Changing an antibody against Atlauavirus glutaredoxin, one residue at a time

The target is glutaredoxin from Atlauavirus: MYTLYSKLNCSHCKAIENVFDLKNIPYTKKTLGLDFTKVEFMEQFGRTTFPRVVSNEGVVLGGASETVKILKEQGIL

The starting antibody Fv, with its heavy chain (HC) and light chain (LC) each numbered sequentially, is: VH: QVQLVQSGSEVKKPGASVTVSCKASGYTFTKRGIHWVRQAPGQGLEWIGWIKPANGETNYGQKFEDRVSMTRETSISTAYMELRSLRSDDTAVYYCLTLIFSPNSLNAYWGQGTLVTVSS VL: DIQMTQSPSTLSASVGDRVTITCRASQTIYIQLAWYQQKPGKAPNILIYKASNLINGVPARFSGGGSGTEFTLTISGLQPDDFATYYCQQLYSIHLTFGQGTKVEIK

Modelled complex:
């Protein structure tokens, strides 16, 4: 179970959502302004961009490209 | 219990600098940001800036960018705000503030305030 | 920075009145709006988070509403303890701006 930290109108966020949906990878989406604030995002991830993907164990995988790379290396994709 | 304790009041002349300290207890200092807010006599609340204690990263309000520096010393759980080139309209009570978010609630912990008076 | 505009600046009311304070943001902040109460000589106390979620221990006569750019704080059945200054604060961006404040005074 992954957690996707996203925002509205974010093409990279939609790209990783589509990958997860197509591969039936379970995830929860959290949306900036609805589920969390920029203060919370900065406290958890620092100065960085959307999306951020976190594993069930709390490991930050990174953005869309970094997540896809890691999941391919792990044989999940 | 979460507590923020600030340094004492200051009297300064125009052109000087002031540093206000804020010592945190009752939570893990590096897990939450410290905000600084001021209130001039009879006026509203004005956000000055924020520091992330874990790495020292800062964000300053546009009005203060050229004159403010925020730092911290994690070993004593203390945040510092320096305001330079003081003017009489910098006379205010300065507060430190930490926000602890929960799913549908927010605990806001304020320091007791530090009066900075700038007069010739 | 996101501008927060409160109205009215001052509000005269009597014990038992229903009062409403409004707050407008210069851009959408979704629901990321807090309300504070401040009495003279004291730091502000938070009342409401996420526009409508009442903070634990705050009397039920306080309620909040709105989303996007328009928000309200309502006090239903004003009590003597409620004569204070109220501030809205947006929490959407890192630069946590406040409204100018609304002083609620005894009529």
């Amino acid at each position: 179970m992954y957690t996707l930290y996203s925002k509205l109108n974010c093409s990279h966020c939609k790209a990783i959502e589509n990958v997860f949906d197509l591969k039936n990878i379970p995830y929860t989406k959290k949306t900036l302004g609805l589920d969390f604030t920029k203060v919370e995002f900065m406290e958890q991830f620092g100065r960085t961009t959307f999306p951020r993907v976190v594993s069930n164990e709390g490991v930050v995988l990174g953005g869309a490209s970094e997540t896809v790379k890691i999941l391919k290396e792990q044989g999940i994709l | 219990q979460v507590q923020l304790v600030q340094s004492g009041s200051e009297v300064k002349k125009p052109g000087a600098s002031v540093t206000v300290s804020c010592k945190a207890s009752g939570y893990t200092f590096t897990k939450r940001g410290i905000h600084w807010v001021r209130q001039a006599p009879g006026q509203g609340l004005e956000w000055i800036g924020w520091i992330k204690p874990a790495n020292g990263e800062t964000n300053y309000g546009q009005k203060f960018e050229d004159r403010v520096s925020m730092t911290r010393e994690t070993s004593i759980s203390t945040a510092y705000m320096e305001l330079r080139s003081l003017r009489s309209d910098d006379t205010a009570v300065y507060y430190c503030l930490t926000l602890i978010f929960s799913p549908n609630s927010l605990n806001a912990y304020w320091g007791q305030g530090t009066l900075v008076t700038v007069s010739s | 920075d996101i501008q927060m505009t409160q109205s009215p600046s001052t509000l005269s009311a009597s014990v038992g009145d229903r009062v409403t304070i409004t707050c407008r943001a210069s851009q959408t902040i979704y629901i990321q709006l807090a309300w504070y109460q401040q009495k003279p000589g004291k730091a502000p106390n938070i009342l409401i988070y996420k526009a409508s979620n009442l903070i634990n221990g705050v009397p039920a006569r306080f309620s909040g509403g709105g989303s996007g750019t328009e928000f309200t704080l309502t006090i239903s059945g004003l009590q003597p303890d409620d004569f204070a200054t109220y501030y809205c604060q947006q929490l959407y961006s890192i630069h946590l701006t406040f409204g100018q404040g609304t002083k609620v005074e005894i009529k």

However plausible they look, all structures and binding effects here are computed, not measured.

The first round changes E to D at HC position 57, in CDR-H2, where the glutamate lies against target R47 and forms a salt bridge with it. The change is predicted to be harmless but no help, so the starting antibody remains the working design. The shorter aspartate hardly reaches R47, which suggests that the salt bridge contributes little.

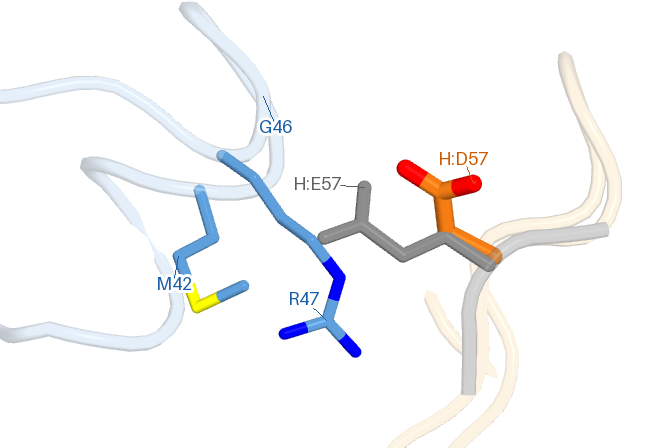
E to D at HC position 57 near target M42, G46 and R47, with the old side chain gray, the new one orange and target residues blue. Here and below, any dashes link polar atoms that lie close in one sampled model; the text goes by what most predictions agree on, which may be fewer bonds.

Next comes F to P at HC position 101, in CDR-H3, whose ring rests on V39 and E40 of a target helix. The result is a predicted loss, and F stays. No reliable bound structure emerges, but proline probably covers less of the helix and may distort the antibody loop.

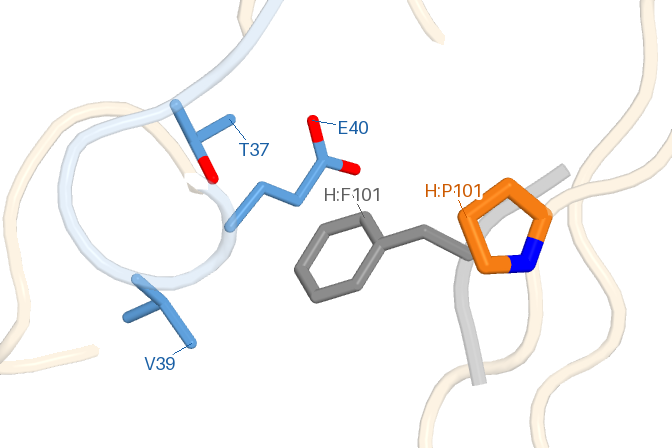
F to P at HC position 101, with target T37, V39 and E40.

In CDR-L3, I to L at LC position 94 alters a side chain that touches target V39 and M42. It ranks about the same and is not kept. Leucine holds both contacts, and HC K52 gains a hydrogen bond to the backbone of target E43. This nonpolar patch seems to accept either isomer.

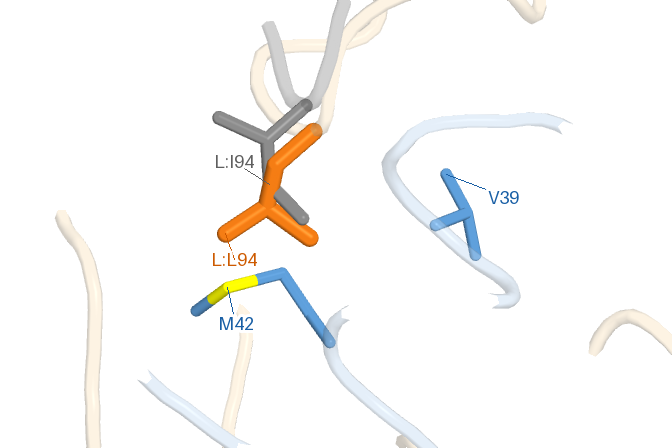
I to L at LC position 94, with target V39 and M42.

The fourth round tries L to K at HC position 99, a CDR-H3 residue that only grazes target E43. This is predicted to diminish binding greatly and is dropped. The complex cannot be modelled with confidence; one possibility is that lysine brings a charge into a sheltered, nonpolar spot.

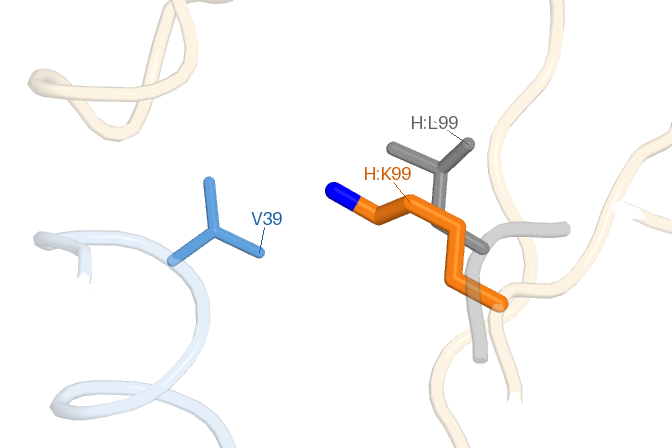
L to K at HC position 99, with target V39.

In CDR-L1, I to V at LC position 29 trims a residue in marginal contact with target G33. It ranks better, and LC V29 enters the working design. Valine is just as peripheral, but HC H35 and LC L96 now both meet target V39. The benefit may be indirect, through a shift in how the antibody sits.

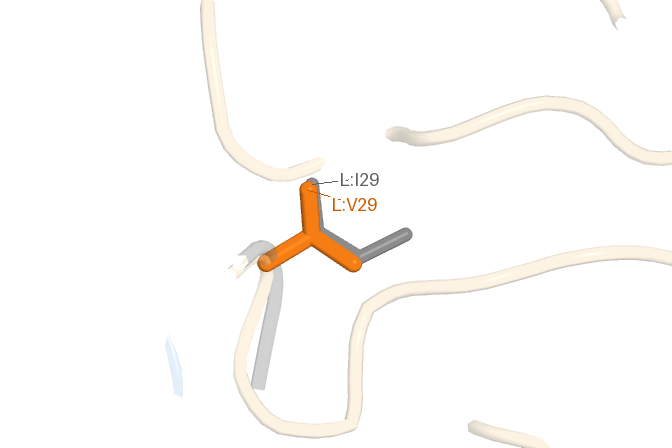
I to V at LC position 29, with no target residue close enough to draw.

The following change is F to L at HC position 101, where the ring now contacts target T37, V39 and E40. A large predicted loss follows, so F remains. There is no dependable structure to inspect, but nonpolar character alone is apparently not enough here.

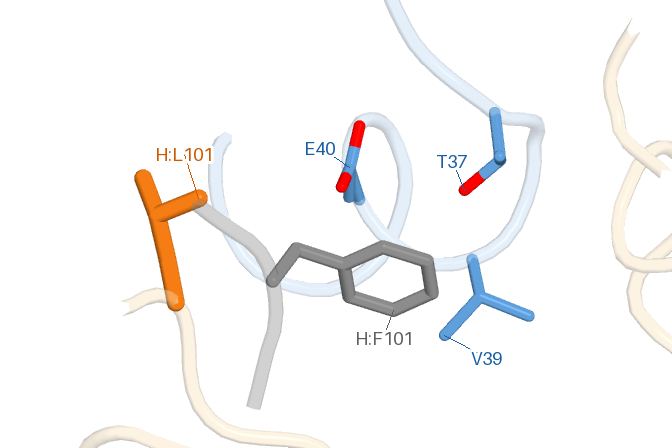
F to L at HC position 101, with target T37, V39 and E40.

Round seven makes I to P at LC position 94, replacing the side chain against target V39 and M42. By the model, this antibody is far less likely to bind, and it is set aside. Its placement on the target is uncertain. Unlike leucine, proline restricts the backbone and has little reach, which may disrupt CDR-L3.

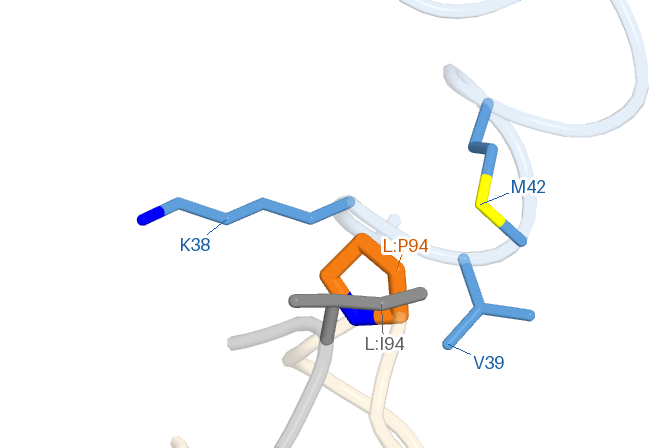
I to P at LC position 94, with target K38, V39 and M42.

Next door, S to N at LC position 93 enlarges a residue that brushes target K38 and V39. It ranks worse, and serine stays. Asparagine does lie against K38 and hydrogen-bond to it, but CDR-H2 contacts shift too: HC K52 moves its hydrogen bond from the backbone of target M42 to that of E43, while HC W50 and E57 pick up target E43 and G46, respectively. These contacts do not explain the predicted loss.

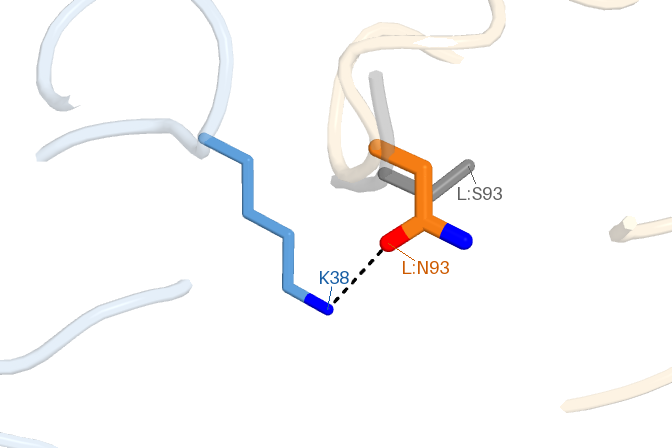
S to N at LC position 93, with target K38.

Round nine changes Q to M at LC position 32, in CDR-L1. The glutamine touches target G33 and T37 and hydrogen-bonds to the G33 backbone. The change is predicted to boost binding greatly and joins the working design. Methionine gives up that hydrogen bond but lies along the target loop, against G33, L34, D35, F36 and T37. Its neighbor LC I31 gains a backbone-to-backbone hydrogen bond with target G33 and a contact with L34. A flexible, nonpolar side chain probably fits this surface without the cost of stripping water from an amide, letting the two loops settle together.

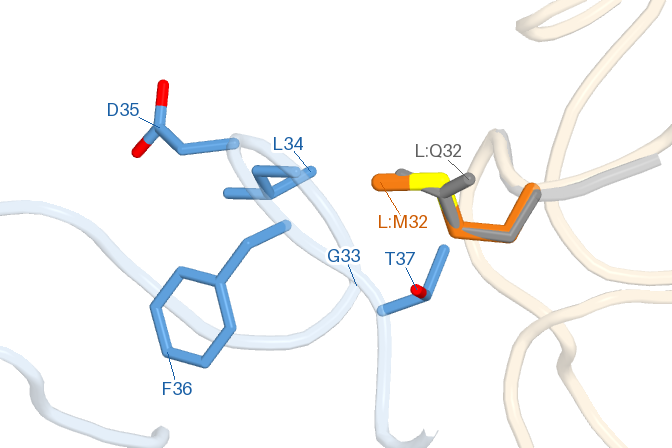
Q to M at LC position 32, with the target loop from G33 to T37.

Back in CDR-H2, W to M at HC position 50 removes a ring that leans on target M42. Predicted binding is essentially unchanged, so the working design keeps W. Methionine makes only a faint contact, with target V39, suggesting that the ring's contact with M42 is dispensable.

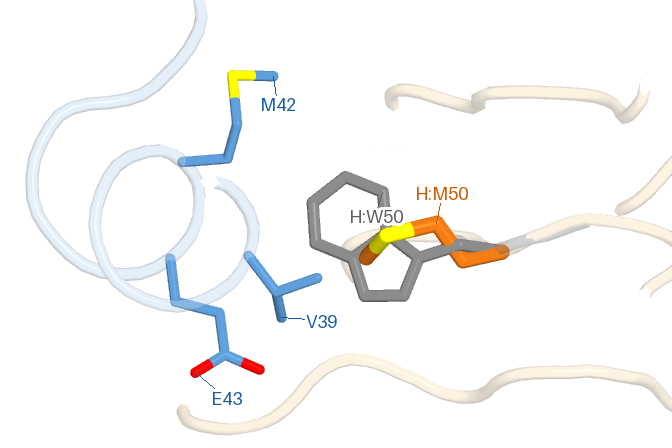
W to M at HC position 50, with target V39, M42 and E43.

Then E to Y at HC position 57 replaces the salt-bridge partner of target R47. The model sees neither gain nor loss, and E stays. Tyrosine rests against R47, while HC K52 stops packing against target E43. As with aspartate, a salt bridge here appears optional.

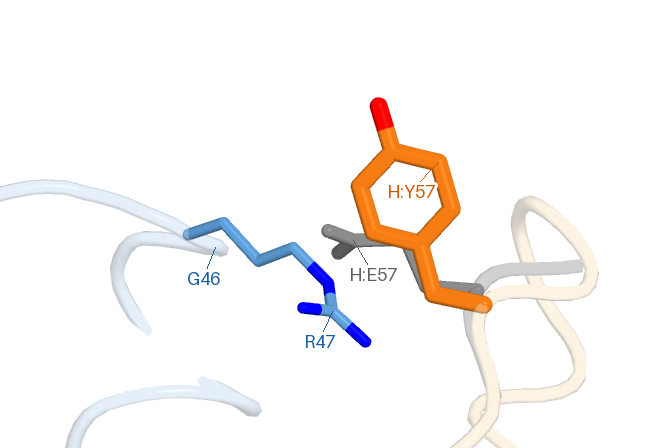
E to Y at HC position 57, with target G46 and R47.

Round twelve tests F to S at HC position 101, the ring over target T37, V39 and E40. It ranks far worse and is discarded. Serine hydrogen-bonds to E40 but loses the ring's packing. Elsewhere, HC W50 reaches target V39, LC Y92 rests on target K38, and HC T58 loses its backbone hydrogen bond to target R47. A small polar group seemingly cannot replace a broad surface against the helix.

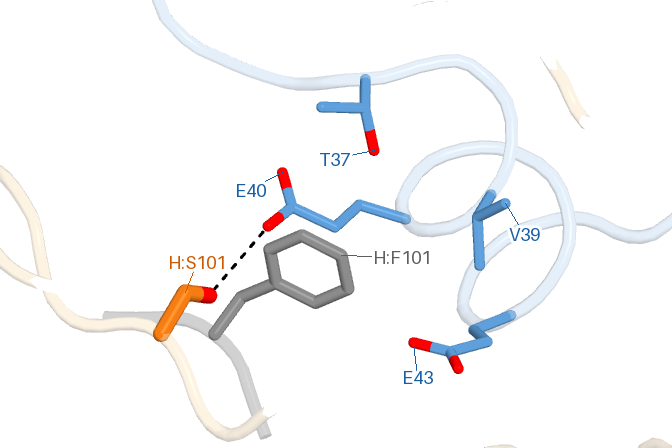
F to S at HC position 101, with target T37, V39, E40 and E43.

In CDR-L3, L to H at LC position 91 alters a residue at the fringe of target T37 and K38. The change is predicted to be very harmful, and leucine is retained. No trustworthy complex is available to explain this. Leucine may support the surrounding antibody loops in a way that a polar ring cannot.

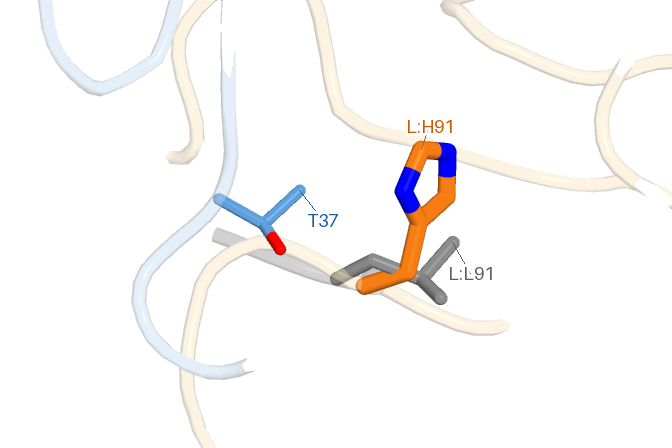
L to H at LC position 91, with target T37.

The next round makes T to F at HC position 58, a CDR-H2 residue whose backbone hydrogen-bonds to target R47. It ranks level with the working design and is not adopted. The hydrogen bond survives, presumably because it needs no particular side chain, although HC E57 loses its salt bridge to R47.

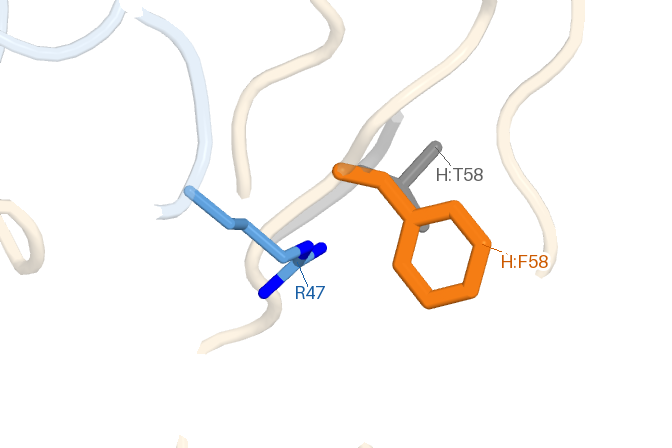
T to F at HC position 58, with target R47.

With F to I at HC position 101, a branched side chain replaces the ring on target T37, V39 and E40. The predicted loss is large, and F stays. Isoleucine keeps only the E40 contact; LC Y30 also loses target L34, while HC W50 gains target V39. Together with proline, leucine and serine, this points to a need for phenylalanine's size and flat shape.

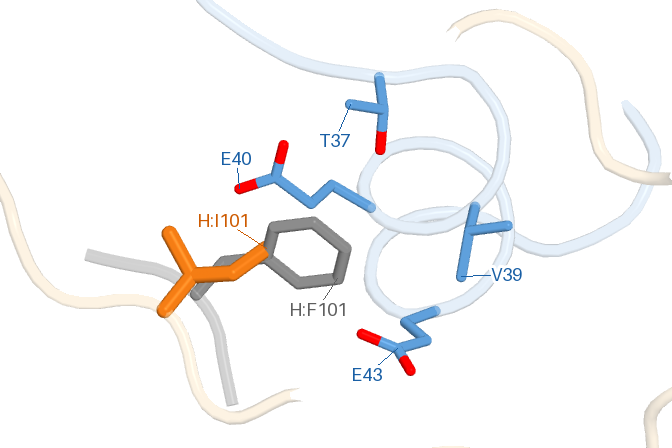
F to I at HC position 101, with target T37, V39, E40 and E43.

Round sixteen changes M to N at LC position 32, where methionine runs along target G33 to T37. The model rates binding far less likely, so M is kept. The bound arrangement is unresolved, but asparagine is polar like the original glutamine and shorter, so it probably cannot cover the loop.

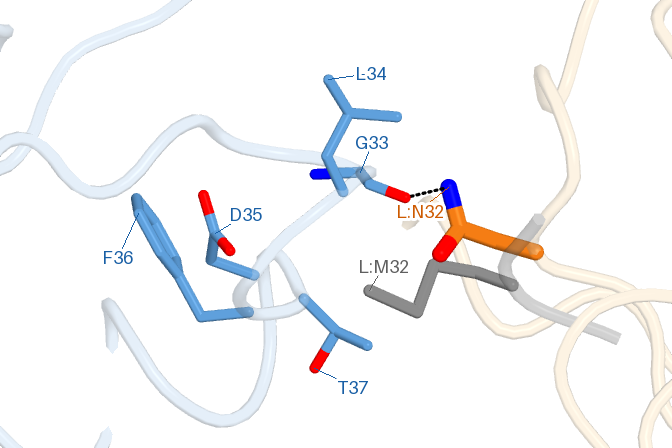
M to N at LC position 32, with the target loop from G33 to T37.

In CDR-H2, K to L at HC position 52 replaces a lysine that lies against target E43 and hydrogen-bonds to the backbones of M42 and E43. This gives a predicted gain and is carried forward. Leucine keeps the E43 packing without those bonds. HC W50 adds a contact with target V39, HC N59 takes over from HC T58 in hydrogen-bonding to target R47, and HC F101 loses target T37. Lysine's hydrogen bonds may not have repaid the cost of partly burying its charge.

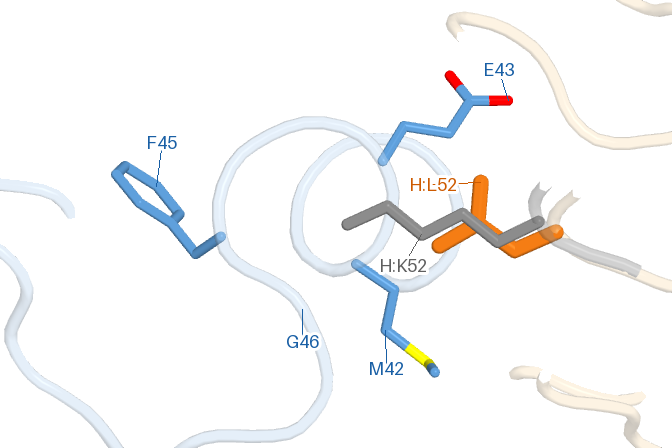
K to L at HC position 52, with target M42, E43, F45 and G46.

The best design overall combines I to V at LC position 29, Q to M at LC position 32 and K to L at HC position 52. It ranks far better than the start, with a confidently predicted interface: VH: QVQLVQSGSEVKKPGASVTVSCKASGYTFTKRGIHWVRQAPGQGLEWIGWILPANGETNYGQKFEDRVSMTRETSISTAYMELRSLRSDDTAVYYCLTLIFSPNSLNAYWGQGTLVTVSS VL: DIQMTQSPSTLSASVGDRVTITCRASQTVYIMLAWYQQKPGKAPNILIYKASNLINGVPARFSGGGSGTEFTLTISGLQPDDFATYYCQQLYSIHLTFGQGTKVEIK

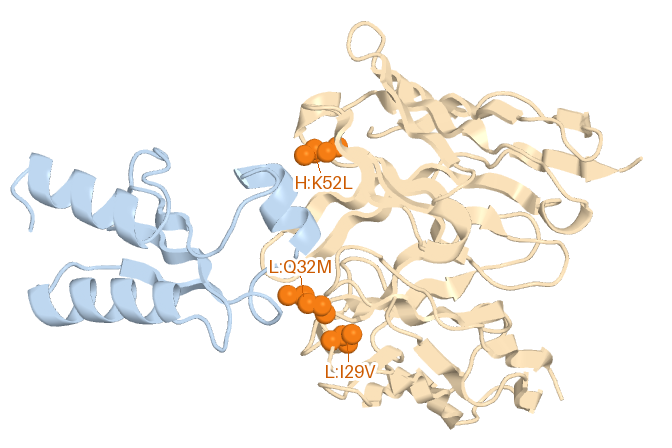
The whole final complex, with the target pale blue, the antibody pale orange and the changed side chains as orange spheres.

The predictions favor a binder that covers both the target loop from L32 to T37 and the helix face bearing V39, E40, M42 and E43. On the loop, they favor a long, flexible, nonpolar side chain at LC 32, alongside LC Y30, I31 and Y92, with the smaller valine at LC 29. On the helix, they favor phenylalanine at HC 101, leucine over lysine at HC 52, and isoleucine or leucine at LC 94. HC R32 and HC G33 make polar contacts with target E43, though their importance is untested.

The changes tried at HC 50, 57 and 58 make little predicted difference. The model disfavors losing the ring at HC 101, an amide at LC 32 or 93, proline at LC 94, and lysine or histidine in place of the leucines at HC 99 and LC 91, respectively. Against this target, it tends to reward well-fitted nonpolar surface over extra side-chain hydrogen bonds.